The target was lysozyme g from Euteleostomi.

Target sequence: MGYGDITQVETSGASSKTSRQDKLEYDGVRASHTMAQTDAGRMEKYKSFINNVAKKHVVDPAVIAAIISRESRAGNVIFNTTPPGWGDNYNGFGLMQVDKRYHEPRGAWNSEEHIDQATGILVNFIQLIQKKFPSWSTEQQLKGGIAAYNTGDGRVESYESVDSRTTGKDYSNDVVARAQWYKKTGFRGIPLGQPKCSALNNK

Starting antibody Fv, with the heavy chain (HC) and light chain (LC) each numbered sequentially: VH: EVQLVESGGGLVQPGGSLRLSCAASGFSISDYEMHWVRQAPGKGLEWVASIDEEGDYTYYADSVKGRFTISADTSKNTAYLQMNSLRAEDTAVYYCAREEKGDKPNDYFDYWGQGTLVTVSS VL: DIQMTQSPSSLSASVGDRVTITCRASQSMYSTVAWYQQKPGKAPKLLIYSTSNLASGVPSRFSGSRSGTDFTLTISSLQPEDFATYYCQQFVDGSYTFGQGTKVEIK

Predicted complex (target, then binder):
């Protein structure tokens, strides 16, 4: 937890535009949680990569998982592209959609090396937001860094409008809500008295 | 064919008001950010105001904040600029322009209207 | 409200010359610049978007490039129809900002 506590970050969850991608009749935090849950099965194959990269960068693994969910639906929307792993008209590469206009992609689209590169980019944006807005709390700076991962630090203008220029105008809000779900259910330590993840799969 | 047609320019006294219109055709303004950019006689380009494709966010240059209001009516496929408390320095050709929205930032205006002249003079 | 630093403010050149116009942008990560051409009495026309991409219908003699915070528009072989004023533009800190313009005149 080197960049604040994800569970304490404010979120309004997914916009209606984002939730309609899954044909949900609701938006907000509930929609973000539903989409994170939908991706959880596919996310399992990346869990060791996510944990290794999170440890290396001192980033909550739930944040990495949430970005993978938001950007590629844990690979579901990019595994059969031509070539595989590319989205956004060949501008976004891999599970976390590294922008090739600014970075040379490393590793296979579904690899630990890709997740490591993308997480390093996220950390750089968090640090840029810390410098740009030193009066924000650590949690606000984390949320701003998540927004900047999508839109660049130059388009993060204030905390109250942190998402105004992000995809769907909800990117940081949605990612934070998905991360809180993954933290609670899939990417946490072993807490005393909590049910196993397999209880979530028996619906 | 994409077209943007500005109207509503004219001569107005200082302190007066004027409403500009930008009628769009060949696309829906609900898919684009709409902008007003002005050019004083013999001068360069100055961004004035923007409204996002959904109408949820409006943005203004410091020089016009509190005096100008951008709006859009998707049923008429038209953007507007309400200009109040006009000053001599607001004299310019006012262009309407659009910005294509994508998954990543675009930050450029791919189509511009012909412009409409606003003259603020006693 | 902050105007980009664009140079030169004007230049004279002959048909066939290589012309280079430079614009300094902000240091934000993911900075890009657009370039516009404007002829007298006409609206601006997009030439280059996202630093180096040609807009539809723009001749290949136009190109855009970046070195650090310096962005460059190049016309490889100037044609009679290229005599115009050129503007760079970026988005930074809530504002769409333009350079002051470069007037390209026939020698």
């Amino acid at each position: 937890m080197g960049y604040g506590d994800i569970t304490q970050v404010e979120t309004s969850g997914a916009s209606s535009k984002t939730s309609r991608q899954d044909k949900l009749e609701y938006d907000g935090v509930r929609a973000s949680h539903t989409m994170a849950q939908t991706d959880a099965g596919r996310m399992e194959k990346y869990k060791s990569f996510i944990n290794n990269v999170a440890k290396k960068h001192v980033v909550d693994p739930a944040v990495i998982a949430a970005i993978i969910s938001r950007e590629s639906r844990a690979g579901n929307v990019i595994f059969n592209t031509t070539p595989p792993g590319w989205g956004d008209n060949y501008n976004g590469f891999g599970l976390m959609q590294v922008d090739k206009r600014y970075h040379e992609p490393r590793g296979a689209w579904n690899s630990e090396e890709h997740i490591d590169q993308a997480t390093g980019i996220l950390v750089n944006f968090i640090q840029l937001i810390q410098k740009k807005f030193p009066s924000w709390s650590t949690e606000q700076q984390l949320k701003g860094g998540i927004a900047a991962y999508n839109t660049g630090d130059g388009r993060v203008e204030s905390y109250e409008s942190v998402d105004s220029r992000t995809t769907g105008k909800d990117y940081s809000n949605d990612v934070v809500a998905r991360a809180q779900w993954y933290k609670k259910t899939g990417f946490r330590g072993i807490p005393l008295g909590q049910p196993k993840c397999s209880a979530l799969n028996n619906k | 064919e994409v077209q943007l047609v500005e109207s509503g320019g004219g001569l107005v006294q200082p302190g007066g008001s004027l409403r500009l219109s930008c009628a769009a055709s060949g696309f829906s303004i609900s898919d684009y950010e709409m902008h007003w950019v002005r050019q004083a006689p013999g001068k360069g380009l100055e961004w004035v105001a923007s409204i996002d494709e959904e109408g949820d966010y409006t943005y203004y240059a410091d020089s016009v904040k509190g005096r100008f209001t951008i709006s859009a009516d998707t049923s008429k496929n038209t953007a507007y600029l309400q200009m109040n408390s006009l000053r001599a320095e607001d004299t310019a050709v006012y262009y309407c322009a659009r910005e294509e929205k994508g998954d990543k930032p675009n930050d450029y205006f791919d189509y511009w209207g012909q412009g409409t002249l606003v003259t603020v003079s006693s | 409200d902050i105007q980009m630093t664009q140079s030169p403010s004007s230049l004279s050149a002959s048909v066939g010359d290589r012309v280079t116009i430079t614009c300094r942008a902000s240091q934000s990560m993911y900075s890009t610049v657009a370039w516009y051409q404007q002829k007298p009495g006409k609206a601006p026309k997009l030439l280059i978007y996202s630093t180096s991409n040609l807009a539809s219908g723009v001749p290949s003699r136009f190109s855009g490039s970046r070195s650090g915070t310096d962005f460059t528009l190049t016309i490889s072989s100037l044609q009679p129809e290229d005599f115009a004023t050129y503007y760079c533009q970026q988005f930074v800190d809530g504002s769409y900002t333009f350079g002051q313009g470069t007037k390209v005149e026939i020698k």

All structures and binding effects here were predicted rather than measured, and they could be mistaken.

## Variant 1

HC K104R with LC Y30W/T51S ranked about the same as the starting design. In CDR-H3, HC K104 had rested against target R101, whereas the arginine formed a salt bridge with target E71 and a hydrogen bond to the Q97 backbone. In CDR-L1, LC W30 kept the tyrosine's contacts with target Y102, H103, F125 and G152 and also reached N150 and T151. LC position 51 had no lasting contact with either side chain. The added contacts brought no net gain, and the starting design was kept.

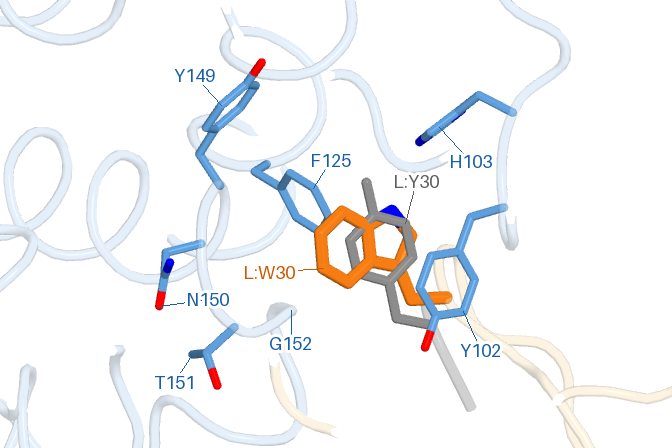
LC Y30W is shown with the old side chain in gray, the new one in orange, and target residues including Y102, H103 and F125 in blue. Throughout, dashed lines are the polar contacts of just the one model drawn; the description keeps to bonds found in a majority of the models.

## Variant 2

HC P105Y made the design much less likely to bind, by the model. The CDR-H3 proline had nestled against target T151 and R155. The tyrosine left R155 and spread across target Y102, F125, N150, T151 and G152, much of it surface that LC Y30 already used. HC D103 also lost its backbone hydrogen bond to target T167. Proline is compact and restricts the backbone, so exchanging it probably disturbed the loop's fit. The replacement was dropped.

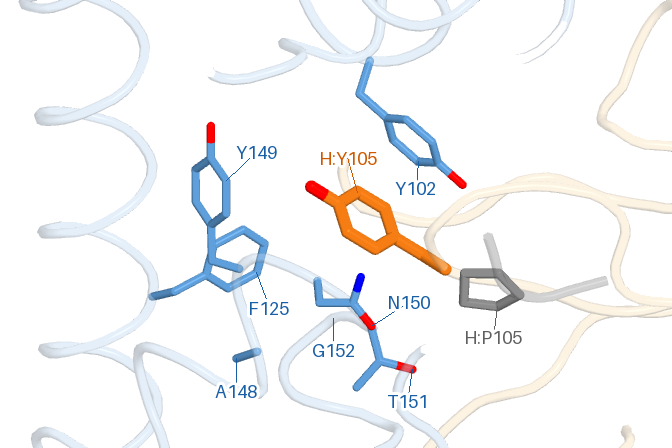
HC P105Y is shown with target Y102, F125, N150, T151 and G152.

## Variant 3

HC N106R with LC M29F/T32I ranked better than the starting design. HC N106 had made no lasting contact, but the longer, positive arginine formed a salt bridge with target D88. Its backbone hydrogen-bonded to target R101, although this put like charges close together. In CDR-L1, LC F29 added target H103 and N124 to the methionine's contacts with F125 and L128, while LC I32 touched target R101 as well as Y102.

Both charge pairing and wider nonpolar contact could have contributed. All three replacements were carried forward as the best design so far.

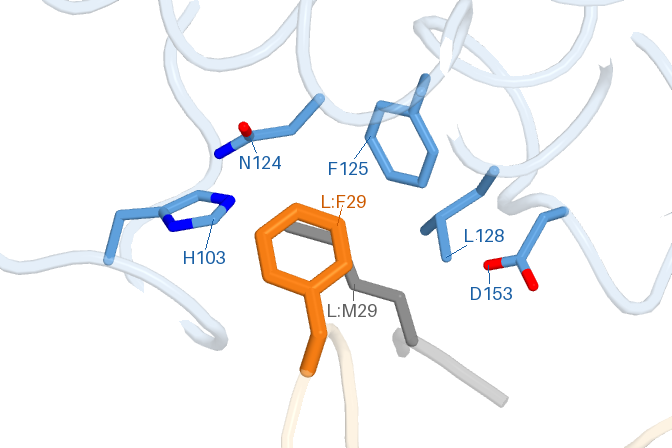
LC M29F is shown with target H103, N124, F125 and L128.

## Variant 4

HC Y57R/D107L with LC F29I/G94V was expected to hurt badly. The model could not place this binder reliably, so its new contacts were unknown. Previously, HC Y57 in CDR-H2 had leaned on target S164 and K169, and HC D107 had bonded to target Y102 and R155. LC F29 had covered the patch around target F125, and LC G94 in CDR-L3 had made a backbone hydrogen bond with target G154. An arginine beside a lysine, or the loss of a polar partner for R155, could have been costly, but neither was tested alone. None of the replacements was kept.

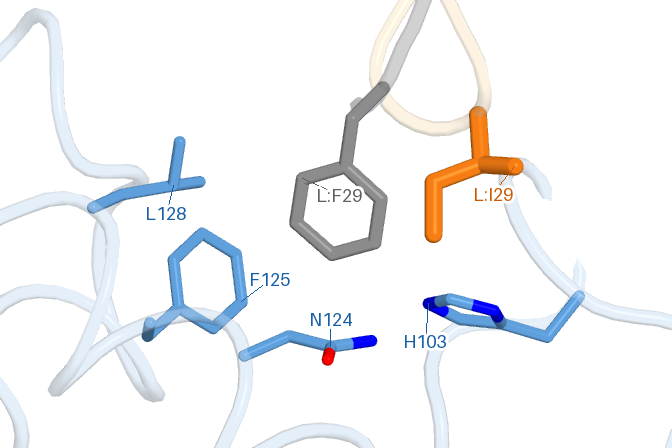
LC F29I is shown with target H103, N124, F125 and L128.

## Variant 5

LC F29N ranked about level with the best design so far. The phenylalanine had touched target H103, N124, F125 and L128, while the small, polar asparagine held on to none of them. Those contacts therefore seemed dispensable, which suggested that the gain in variant 3 owed more to its other replacements. LC F29 stayed.

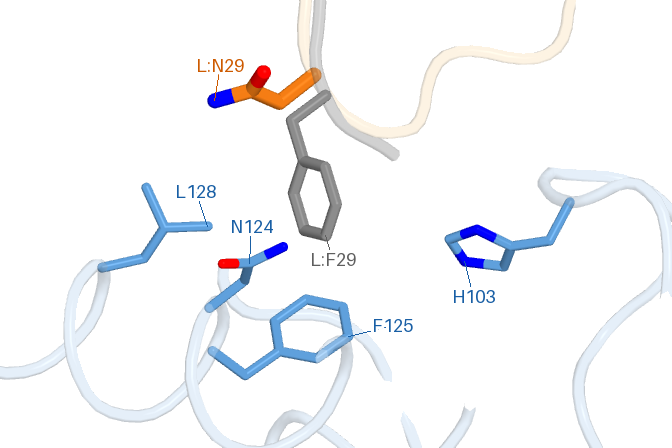
LC F29N is shown with target H103, N124, F125 and L128.

## Variant 6

HC G102R/R106K with LC G94E was expected to be a weaker binder than the best design so far. HC position 102 in CDR-H3 merely grazed the target, at D88 before and N89 after. HC K106 preserved the salt bridge with target D88 but lacked the backbone bond to R101. LC E94 kept the backbone bond with target G154 and gained a salt bridge with K132, yet it also pressed against the negative E157. Repulsion there may have offset the new pairing, though the HC replacements could share the blame. The variant was set aside.

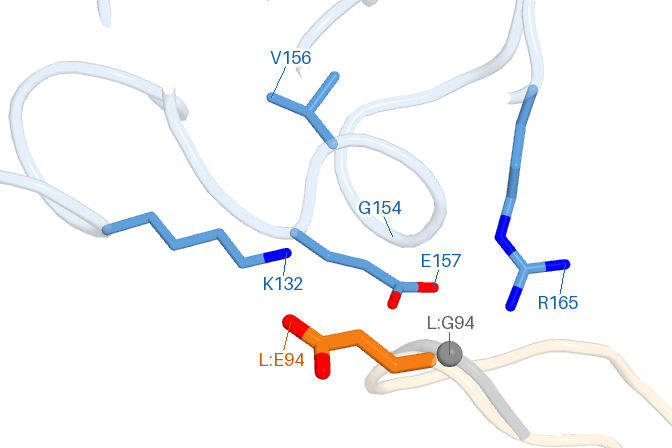
LC G94E is shown with target K132, G154, E157 and R165.

## Variant 7

HC E53D/G102R with LC Y30T/G94Q ranked far worse than the best design so far. In CDR-H2, HC D53 maintained the salt bridge with target K169, and HC R102 found no stable partner. LC Y30 had lain against target Y102, F125 and G152, but the small threonine reached only F125. LC Q94 added hydrogen bonds to target G154 and R165, while HC Y59 lost its bond to target S164. Removing the LC ring was a plausible cause, as was fitting a side chain where glycine had been. Nothing was carried forward.

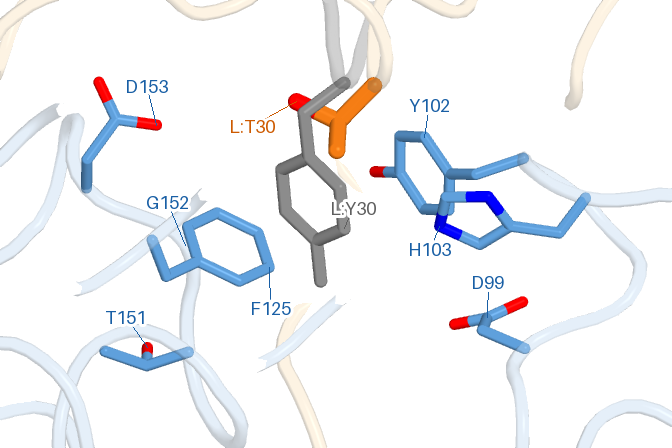
LC Y30T is shown with target Y102, H103, F125 and G152.

## Variant 8

With HC Y57F/R106Y/D107S and LC Y30K, the design was far less likely to bind, by the model. No dependable placement emerged, leaving only the old contacts to reason from. The replacements removed the charges that paired HC R106 with target D88 and HC D107 with target R155. They also put a charged side chain where the LC Y30 ring had met target Y102 and F125, and took the hydroxyl from HC Y57 beside target S164 and K169. Their effects could not be separated, and all were discarded.

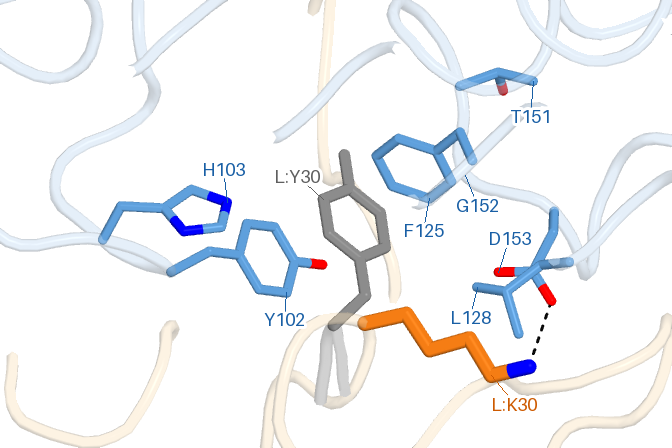
LC Y30K is shown with target Y102, H103, F125 and L128.

## Variant 9

LC G94D was expected to hurt. The aspartate retained the glycine's backbone bond with target G154 and formed a salt bridge with R165, but, like the earlier glutamate, it sat against target E157. Here the replacement stood alone, so the loss could be traced to this position. Repulsion may explain part of it. Since the variants with neutral valine and glutamine also fared poorly, the site may simply have suited glycine's small size and backbone freedom. LC G94 was retained.

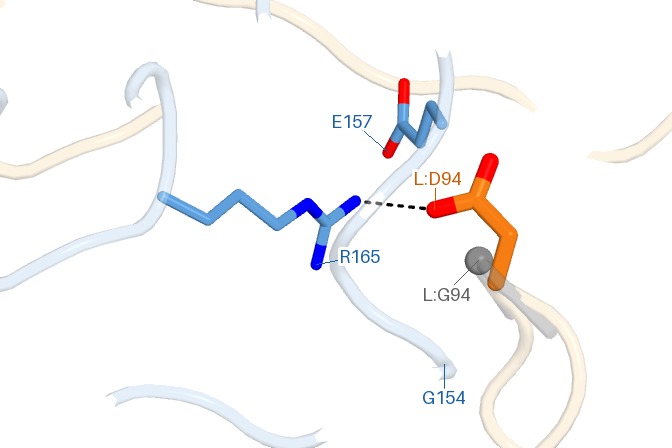
LC G94D is shown with target G154, E157 and R165.

## Variant 10

HC P105E ranked far below the best design so far. The proline had touched target T151 and R155, with its backbone bonded to R101. The glutamate gave up all of this for a hydrogen bond to target N91, and neighboring HC R106 lost its salt bridge with target D88. As with tyrosine, the changes spread beyond the replaced residue, again suggesting that proline held CDR-H3 in a useful shape. The proline stayed.

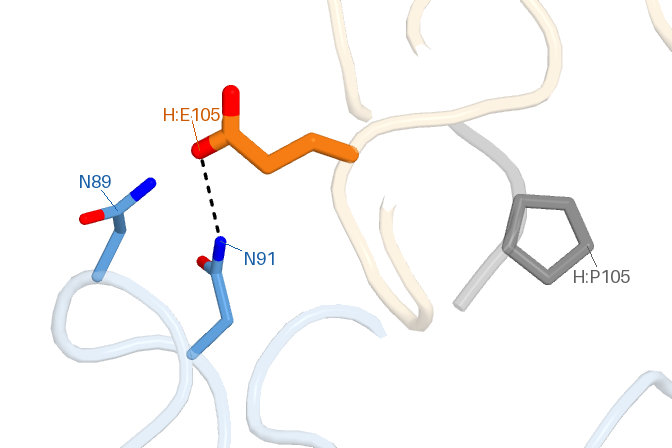
HC P105E is shown with target N89 and N91, with the old binder laid onto the new pose.

## Variant 11

HC Y57N/Y59G/P105A was expected to bind more weakly than the best design so far. The CDR-H2 tyrosines had covered target S164, R165 and K169. HC N57 bonded to the target S164 backbone and touched R165, but HC G59 only brushed R165. Target K169 lost contacts with HC D52 and E53 while gaining a salt bridge with HC D56. HC A105 kept the backbone bond to target R101 but no longer met T151 or R155. Smaller side chains probably left both regions less well filled, and the variant was not kept.

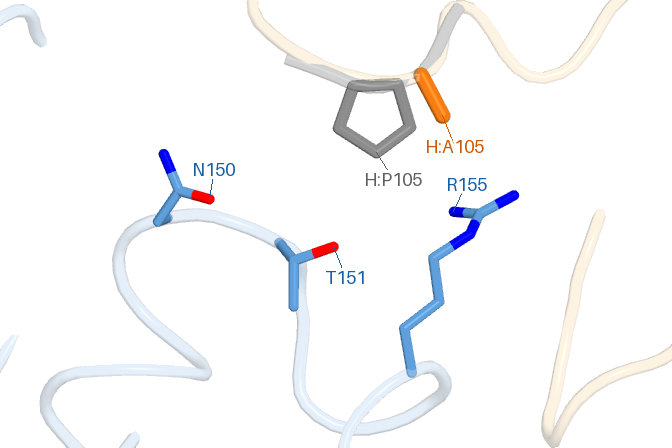
HC P105A is shown with target N150, T151 and R155.

## Variant 12

HC D103K made the design more likely to bind, by the model. This CDR-H3 aspartate had sat against target D88, putting negative charges together. The lysine kept that contact and the backbone hydrogen bond to target T167, and HC K104 gained contact with target N150. No new salt bridge appeared, so relief of repulsion was the likeliest explanation. This became the best design so far.

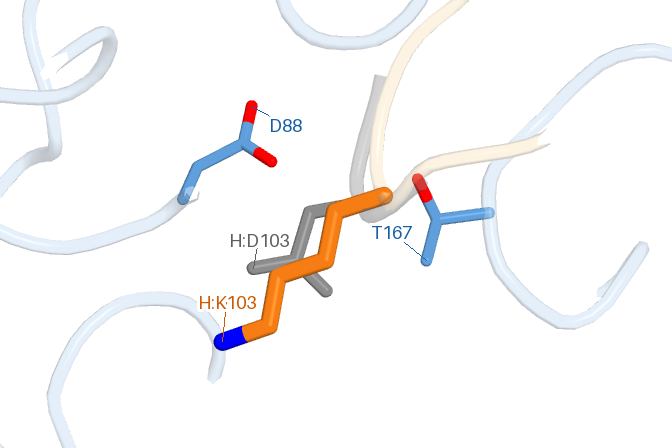
HC D103K is shown with target D88 and T167.

## Variant 13

HC E54I/K103L with LC F91L was expected to be a much weaker binder than the best design so far. HC E54 in CDR-H2 had formed salt bridges with target K17 and K169, which the nonpolar isoleucine could not replace. HC L103 still touched target D88 and gained backbone bonds, but lacked a positive charge. In CDR-L3, LC F91 had spanned target G154, R155 and R165, whereas leucine reached only R155. Lost charge pairing and the missing ring could both have mattered. All three replacements were dropped.

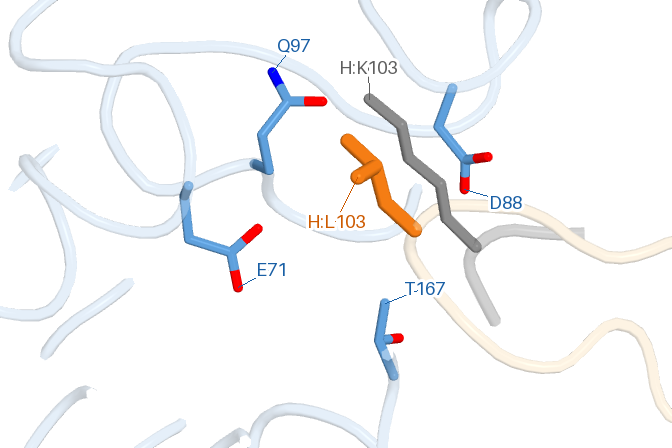
HC K103L is shown with target E71, D88, Q97 and T167.

## Variant 14

HC E54D/E100P/D107T with LC Y30W ranked above the best design so far. HC D54 kept the salt bridges with target K17 and K169, and HC E53 now reached K17 too. HC position 100 made no lasting contact before or after, though proline may have stiffened CDR-H3. HC T107 exchanged the aspartate's bonds with target Y102 and R155 for a hydrogen bond to R155.

LC W30 covered target Y102, H103, N124 and F125, taking over surface that LC F29 vacated. The same tryptophan had appeared in variant 1 without a net gain, so it could not be credited alone. All four replacements were carried forward.

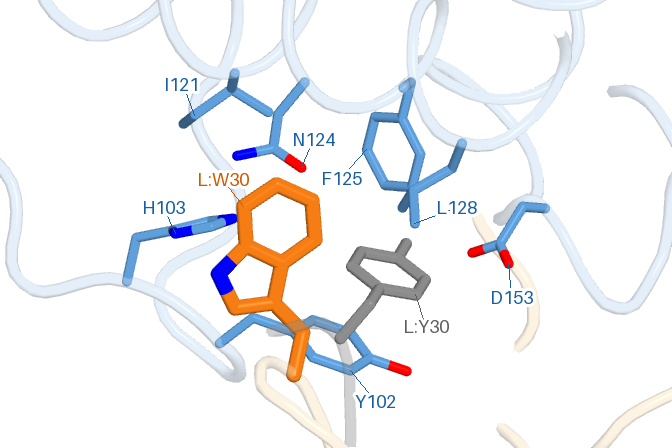
LC Y30W is shown with target Y102, H103, N124 and F125.

## Variant 15

LC I32W ranked much worse than the best design so far. The tryptophan touched target R101 and Y102, as isoleucine had, and added a backbone bond to Y102. However, CDR-H3 rearranged its contacts: despite some new bonds, HC K104, R106 and T107 lost their hydrogen bonds to target Q97, R101 and R155, respectively. The bulky ring probably crowded that loop, and LC I32 was kept.

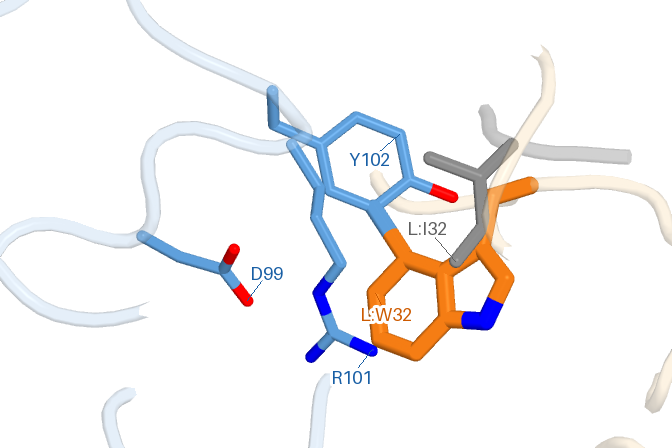
LC I32W is shown with target D99, R101 and Y102.

## The final design

Variant 14 was the best overall and ranked far better than the start, with a confidently predicted interface. It carried HC E54D/E100P/D103K/N106R/D107T and LC M29F/Y30W/T32I.

Final sequence: VH: EVQLVESGGGLVQPGGSLRLSCAASGFSISDYEMHWVRQAPGKGLEWVASIDEDGDYTYYADSVKGRFTISADTSKNTAYLQMNSLRAEDTAVYYCAREPKGKKPRTYFDYWGQGTLVTVSS VL: DIQMTQSPSSLSASVGDRVTITCRASQSFWSIVAWYQQKPGKAPKLLIYSTSNLASGVPSRFSGSRSGTDFTLTISSLQPEDFATYYCQQFVDGSYTFGQGTKVEIK

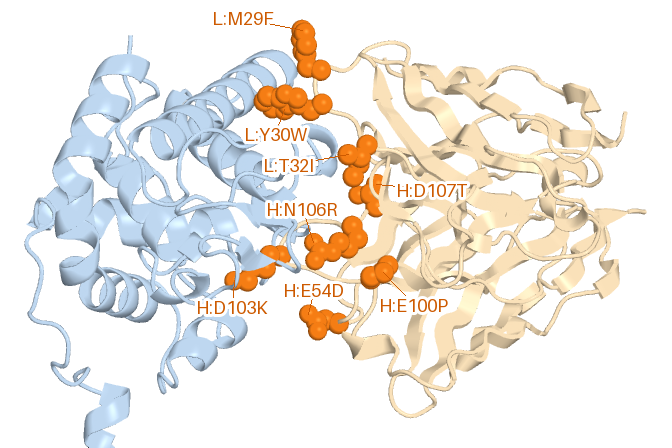
The whole final complex is shown with the target in pale blue, the binder in pale orange, and side chains that differ from the start as orange spheres.

The predictions favored matching charge locally: acidic HC residues 52, 53 and 54 for the target's K17 and K169 patch, and basic HC residues 103 and 106 near target D88. In CDR-H3, they also favored proline at HC 105 against target T151 and R155, lysine or arginine at HC 104, and a polar partner for target R155 at HC 107.

The better-ranked designs kept a large aromatic at LC 30 against target Y102 and F125, tyrosines at HC 57 and 59 along the target's S164 to K169 stretch, and phenylalanine at LC 91 against target R155 and R165. These rings were removed only alongside other replacements, so their individual importance was less certain. LC 29 appeared more forgiving.

The clearest things to avoid, by the model, were tyrosine or glutamate in place of HC P105, an acid at HC 103 beside target D88, an acid in place of LC G94 beside target E157, and a residue as bulky as tryptophan at LC 32.